Mutating an antibody Fv against holo-[acyl-carrier-protein] synthase

The target was holo-[acyl-carrier-protein] synthase from Egibacter rhizosphaerae. The site was a mostly helical surface with adjoining loops, where several arginines lay beside hydrophobic side chains.

Target sequence: MVGVGVDAIEIVRVRLALARTPSLVERLWTAAEGVHCTAPDGDLRVGSLATRFAAKEAVAKALGSGFHGFGFTDVEVVANADGKPEVVLHAGAAARAEEEGIARVHLSLSRTRDLALAQAVAVGAPR

Starting antibody Fv: VH: QVQLQQPGAELVKPGASVKLSCKASGYDIEDHAMHWVKQRPGHGLEWIGEILSELSYINYNEKIQKKATLTADKSSSTAFMQLSSLTSEDSAVYYCAREDDDPYLGVWGAGTTVTVSS VL: DILLTQSPAILSVSPGERVSFSCRASQSVKNYLHWYQQRTNGSPRLLIKYVSTSFSGIPSRFSGSGSGTDFTLSINSVESEDIANYYCQQTRGRKSTFGSGTKLEIK

Residues were numbered sequentially along each chain, not by an antibody scheme, and heavy and light always denote the binder. All structures and binding outcomes were computed predictions, and none came from an assay.

Round 1 tried heavy p.Glu99Asp in CDR-H3, where the glutamate formed a salt bridge with target Arg27. With this mutation in place, the binder was predicted to bind far worse, and the starting design remained the parent sequence. No reliable binding pose emerged. Aspartate keeps the charge but is one methylene shorter, so reach may have mattered in this particular background.

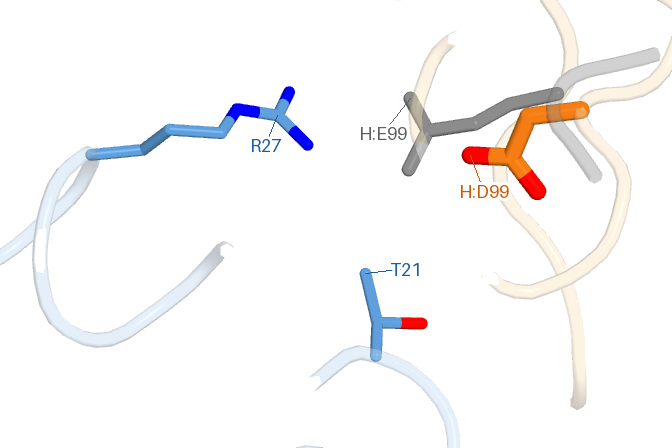
Heavy p.Glu99Asp with target Thr21 and Arg27, showing the old side chain in gray, the new one in orange and target residues in blue. Throughout, dashed lines are the polar contacts of just the one model drawn; the discussion ignores those that don't recur across predictions.

Round 2 combined heavy p.Glu50Trp in CDR-H2 with light p.Arg94His in CDR-L3. The glutamate had formed a salt bridge with target Arg27, and the arginine had rested against target Gly71. The pair was predicted to be neutral for binding and was not kept. Heavy Trp50 met target Leu28, light His94 lay against target Gly71 and hydrogen-bonded to its backbone, and heavy Pro103 gained contact with target Arg27. These gains may have offset the lost bridge.

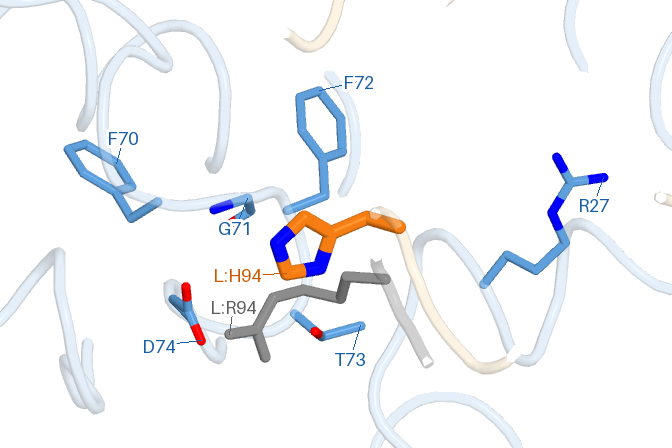
Light p.Arg94His with target Arg27 and Phe70 through Asp74.

Round 3 paired heavy p.Ala33Pro in CDR-H1 with heavy p.Tyr104Arg in CDR-H3. Neither original residue touched the target consistently. Predicted affinity was higher, and the variant became the parent sequence. Heavy Pro33 grazed target Thr21 and Arg27, heavy Arg104 found no lasting partner, and heavy framework Gln65 gained a hydrogen bond to target His68. Proline restricts the backbone and may have steadied its loop, but neither mutation could be credited alone.

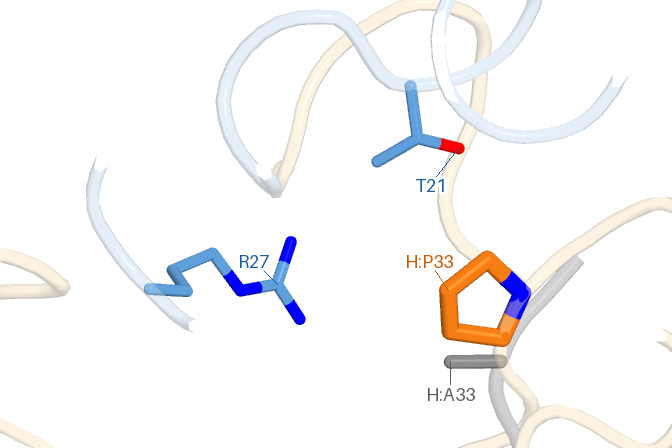
Heavy p.Ala33Pro with target Thr21 and Arg27.

Round 4 introduced heavy p.Leu55Ala in CDR-H2 and heavy p.Asp101His in CDR-H3. The leucine had nestled among target Arg13, Val14, Ala17 and Phe53, while the aspartate had brushed target Arg20, Thr21 and Pro22. With both in place, modelled binding was far worse, and they were discarded. No dependable pose remained. Stripping three carbons from a hydrophobic contact was the likelier cause, although the histidine could have contributed.

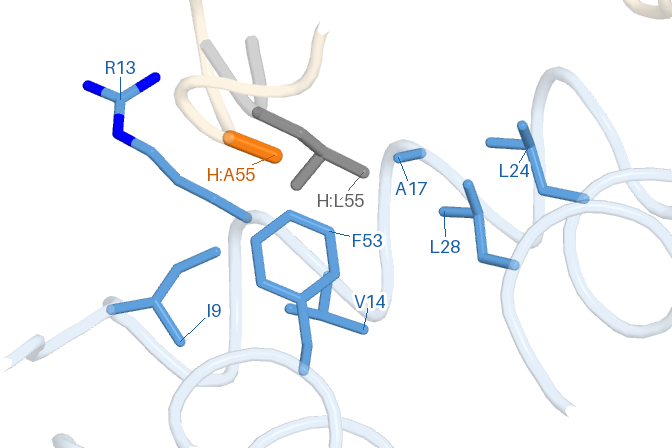
Heavy p.Leu55Ala with surrounding target residues, including Arg13, Val14, Ala17 and Phe53.

Round 5 made light p.Ser54Leu in CDR-L2, where the serine had no regular target contact. The mutation was predicted to be neutral and was left behind. Leucine also stayed clear of the target, which probably explained the result. The hydrogen bond from heavy Gln65 to target His68 disappeared without evident cost.

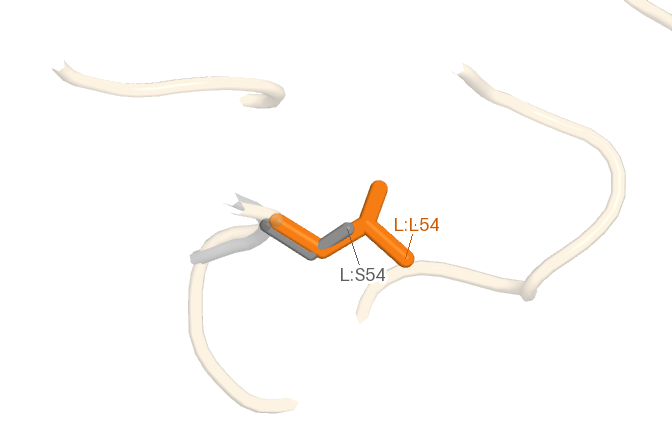
Light p.Ser54Leu, with the old binder laid onto the new pose and no target residue close enough to draw.

Round 6 tested heavy p.Asp102Tyr in CDR-H3, where the aspartate had no stable partner on the target. Computed affinity fell below that of the parent sequence, which was retained. The tyrosine leaned on target Ser23, and heavy Gln65 lost its bond to target His68. That same loss had been harmless in round 5, so a bulky ring may simply have suited this polar spot less than a small acid.

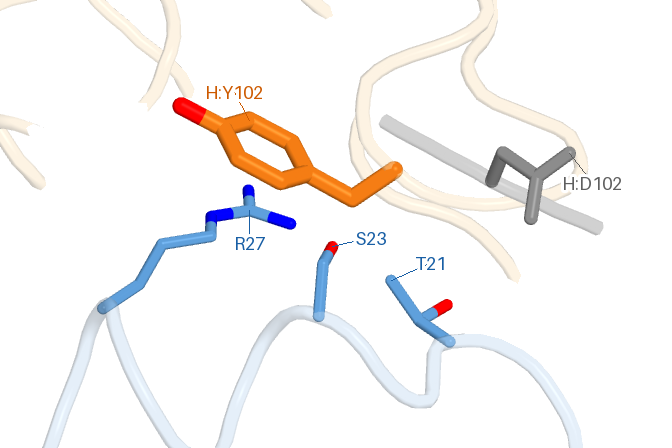
Heavy p.Asp102Tyr with target Thr21, Ser23 and Arg27.

Round 7 brought light p.Tyr32Pro to CDR-L1, replacing a tyrosine that hydrogen-bonded to target Glu26. With proline in place, the binder was expected to bind about as well, and the mutation was not adopted. Proline made no persistent contact, but heavy Asp102 settled against target Ser23 and hydrogen-bonded to its backbone. Perhaps the tyrosine's bond was worth little, or the new one compensated.

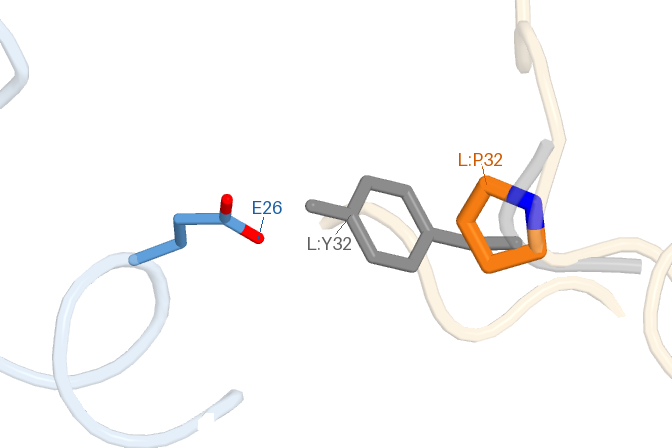
Light p.Tyr32Pro with target Glu26.

Round 8 tried heavy p.Tyr57Gly in CDR-H2, where the ring lay against target Leu28 and Phe72. The mutation was predicted to be severely detrimental and was rejected. Glycine only skimmed target Leu28, Phe53 and Phe72, and the pose shifted. Heavy Ile58 and Asn59 hydrogen-bonded to the backbones of target Phe72 and Arg27, respectively, heavy Tyr60 met target Phe70, and heavy Gln65 lost its bond to target His68. The new contacts apparently could not replace a ring covering hydrophobic surface.

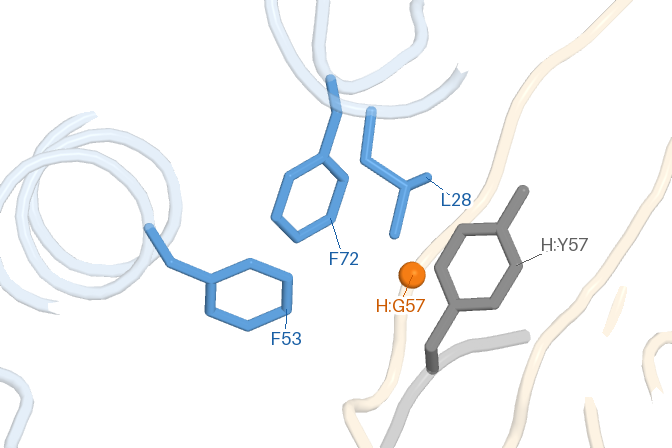
Heavy p.Tyr57Gly with target Leu28, Phe53 and Phe72.

Round 9 made heavy p.His32Tyr in CDR-H1, where the histidine just reached target Arg20. Predicted affinity rose, and this variant became the parent sequence. The tyrosine packed against that arginine, while heavy Asp102 gained contact with target Ser23 and a hydrogen bond to its backbone. The larger ring plausibly offered the long arginine side chain a broader surface to lie on.

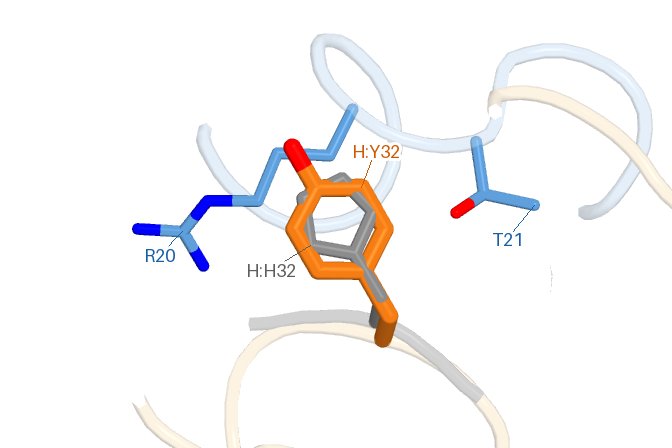
Heavy p.His32Tyr with target Arg20 and Thr21.

Round 10 introduced heavy p.Glu54Leu in CDR-H2, where the glutamate lay against target Arg13 and formed a salt bridge with it. With leucine in place, the binder was predicted to bind better, and the mutation was carried forward. Heavy Leu54 made a backbone hydrogen bond to target Arg13 and fitted against target Arg13, Leu16 and Ala17, although heavy Leu52 lost contact with target Leu24. Burying nonpolar helix surface probably outweighed the salt bridge, whose charges water can also satisfy.

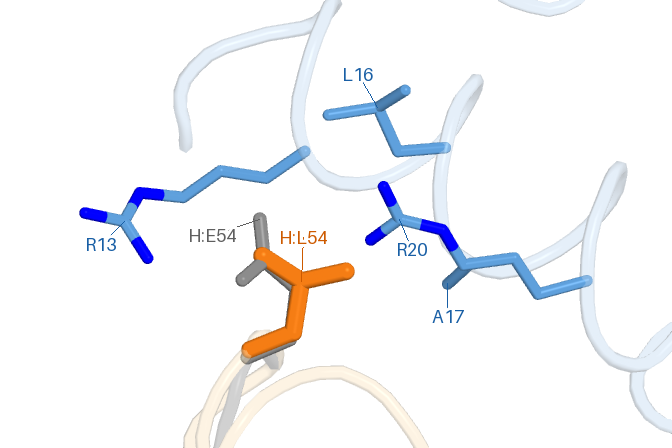
Heavy p.Glu54Leu with target Arg13, Leu16, Ala17 and Arg20.

Round 11 tested heavy p.Asp101Thr in CDR-H3, where the aspartate now had no consistent target contact. The mutation was predicted to be neutral and was not kept. Threonine brushed target Arg20, Thr21 and Pro22, heavy Glu62 met target Gly69, and heavy Gln65 gained a hydrogen bond to target His68. These contacts were presumably too marginal to matter.

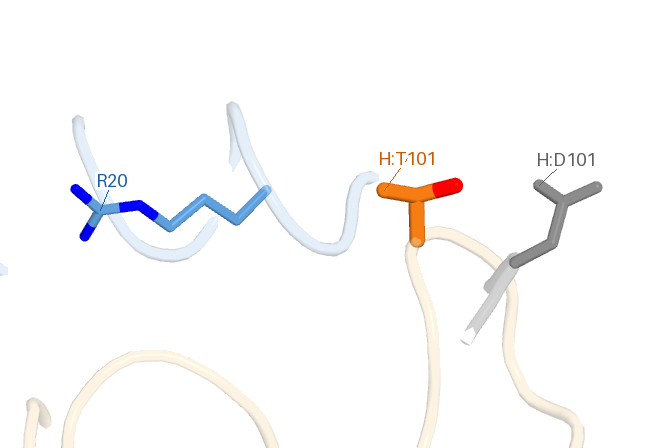
Heavy p.Asp101Thr with target Arg20.

Round 12 tried heavy p.Tyr57Ile, replacing the CDR-H2 ring that covered target Leu28 and Phe72. Modelled affinity was lower, so the parent sequence kept its tyrosine. Isoleucine touched both residues and target Phe53 too, so lost partners did not explain the drop. Together with the steeper predicted loss for glycine, this suggested that hydrophobic bulk helped and that a flat ring fitted better than a branched chain.

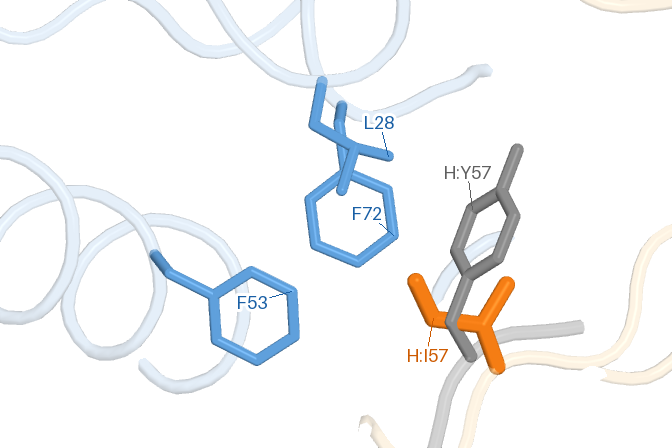
Heavy p.Tyr57Ile with target Leu28, Phe53 and Phe72.

Round 13 made light p.Val51Ala in CDR-L2, at a valine with no lasting target contact. With alanine in place, predicted binding was about the same, and the parent sequence stood. Alanine likewise found no partner, so the position probably lay outside the interface.

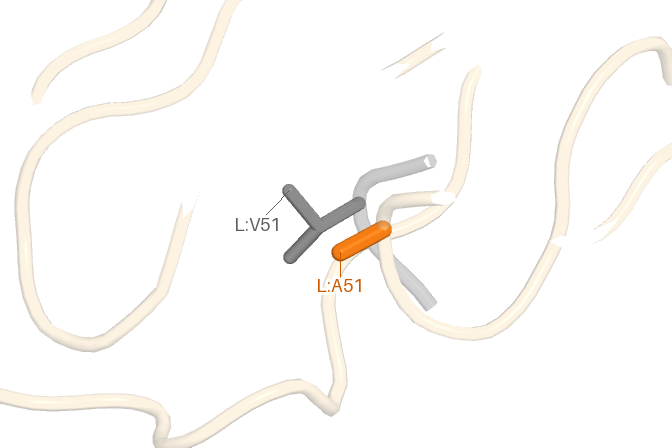
Light p.Val51Ala, with no target residue close enough to draw.

Round 14 applied heavy p.Glu99Asp to the current parent sequence, whose CDR-H3 glutamate still paired with target Arg27. This time it was predicted to be neutral, and it was not adopted. Aspartate kept the salt bridge. Heavy Asp101 gained contacts with target Thr21 and Pro22 and a hydrogen bond to the backbone of target Ser23, which heavy Pro103 no longer packed against. The mutations accumulated since round 1 may have secured the pose enough for the loop to accommodate a shorter acid.

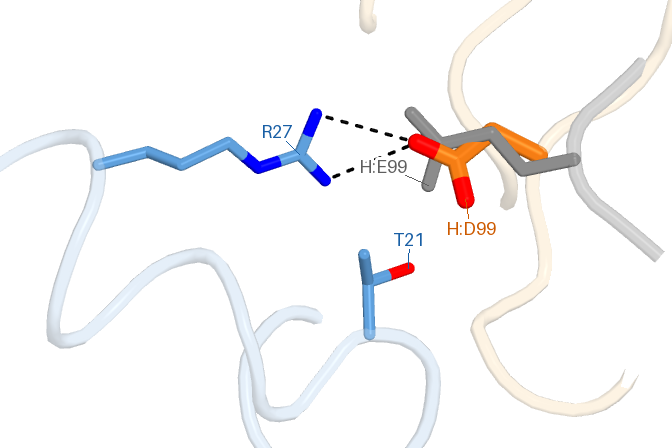
Heavy p.Glu99Asp with target Thr21 and Arg27.

Round 15 tested heavy p.Glu50Gln in CDR-H2, at the other glutamate paired with target Arg27. Predicted affinity was similar, and the parent sequence was unchanged. Glutamine, alike in size but uncharged, only grazed the arginine. The bridge seemed dispensable, as in round 2, perhaps because heavy Glu99 already supplied a countercharge.

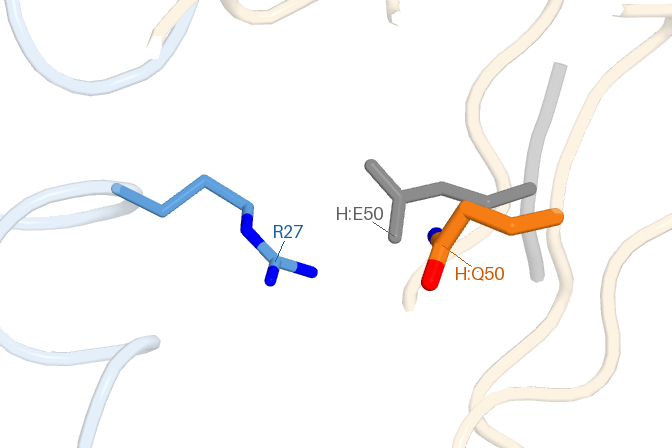
Heavy p.Glu50Gln with target Arg27.

The best design came from round 10 and carried heavy p.His32Tyr, p.Ala33Pro, p.Glu54Leu and p.Tyr104Arg, with the light chain unchanged. It was predicted to bind far better than the starting design, through a confidently modelled interface.

Final sequence: VH: QVQLQQPGAELVKPGASVKLSCKASGYDIEDYPMHWVKQRPGHGLEWIGEILSLLSYINYNEKIQKKATLTADKSSSTAFMQLSSLTSEDSAVYYCAREDDDPRLGVWGAGTTVTVSS VL: DILLTQSPAILSVSPGERVSFSCRASQSVKNYLHWYQQRTNGSPRLLIKYVSTSFSGIPSRFSGSGSGTDFTLSINSVESEDIANYYCQQTRGRKSTFGSGTKLEIK

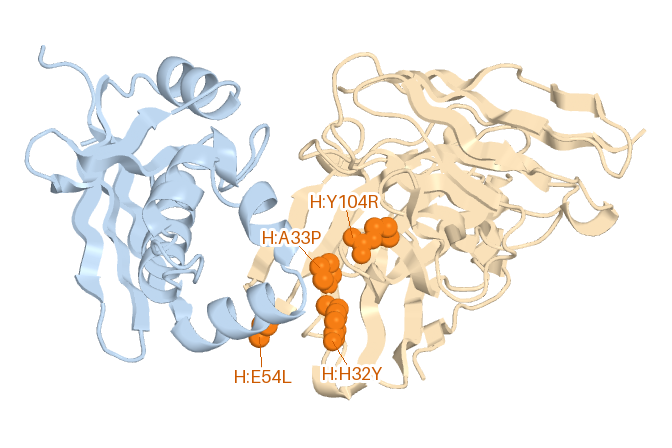
The whole final complex, with the target in pale blue, the binder in pale orange and side chains differing from the start as orange spheres.

The predictions favored a hydrophobic CDR-H2, with heavy Leu54 against target Leu16 and Ala17, heavy Leu55 against target Val14 and Phe53, and aromatic heavy Tyr57 over target Leu28 and Phe72. In CDR-H1 they favored heavy Tyr32 against target Arg20. Heavy Pro33 sat on target Thr21, though it was only introduced together with heavy Arg104.

Around that core, acids met the target's arginines: heavy Glu30 paired with target Arg13, heavy Asp31 with target Arg20, and heavy Glu50 and Glu99 with target Arg27. The first two were never varied, the charge at heavy position 50 appeared optional, and glutamate was the safer choice at heavy position 99. Small, polar heavy Asp102 suited target Ser23. The predictions argued against removing the ring at heavy position 57, placing one at heavy position 102 and, less certainly, shrinking heavy Leu55, while the light-chain mutations tried offered no predicted gain.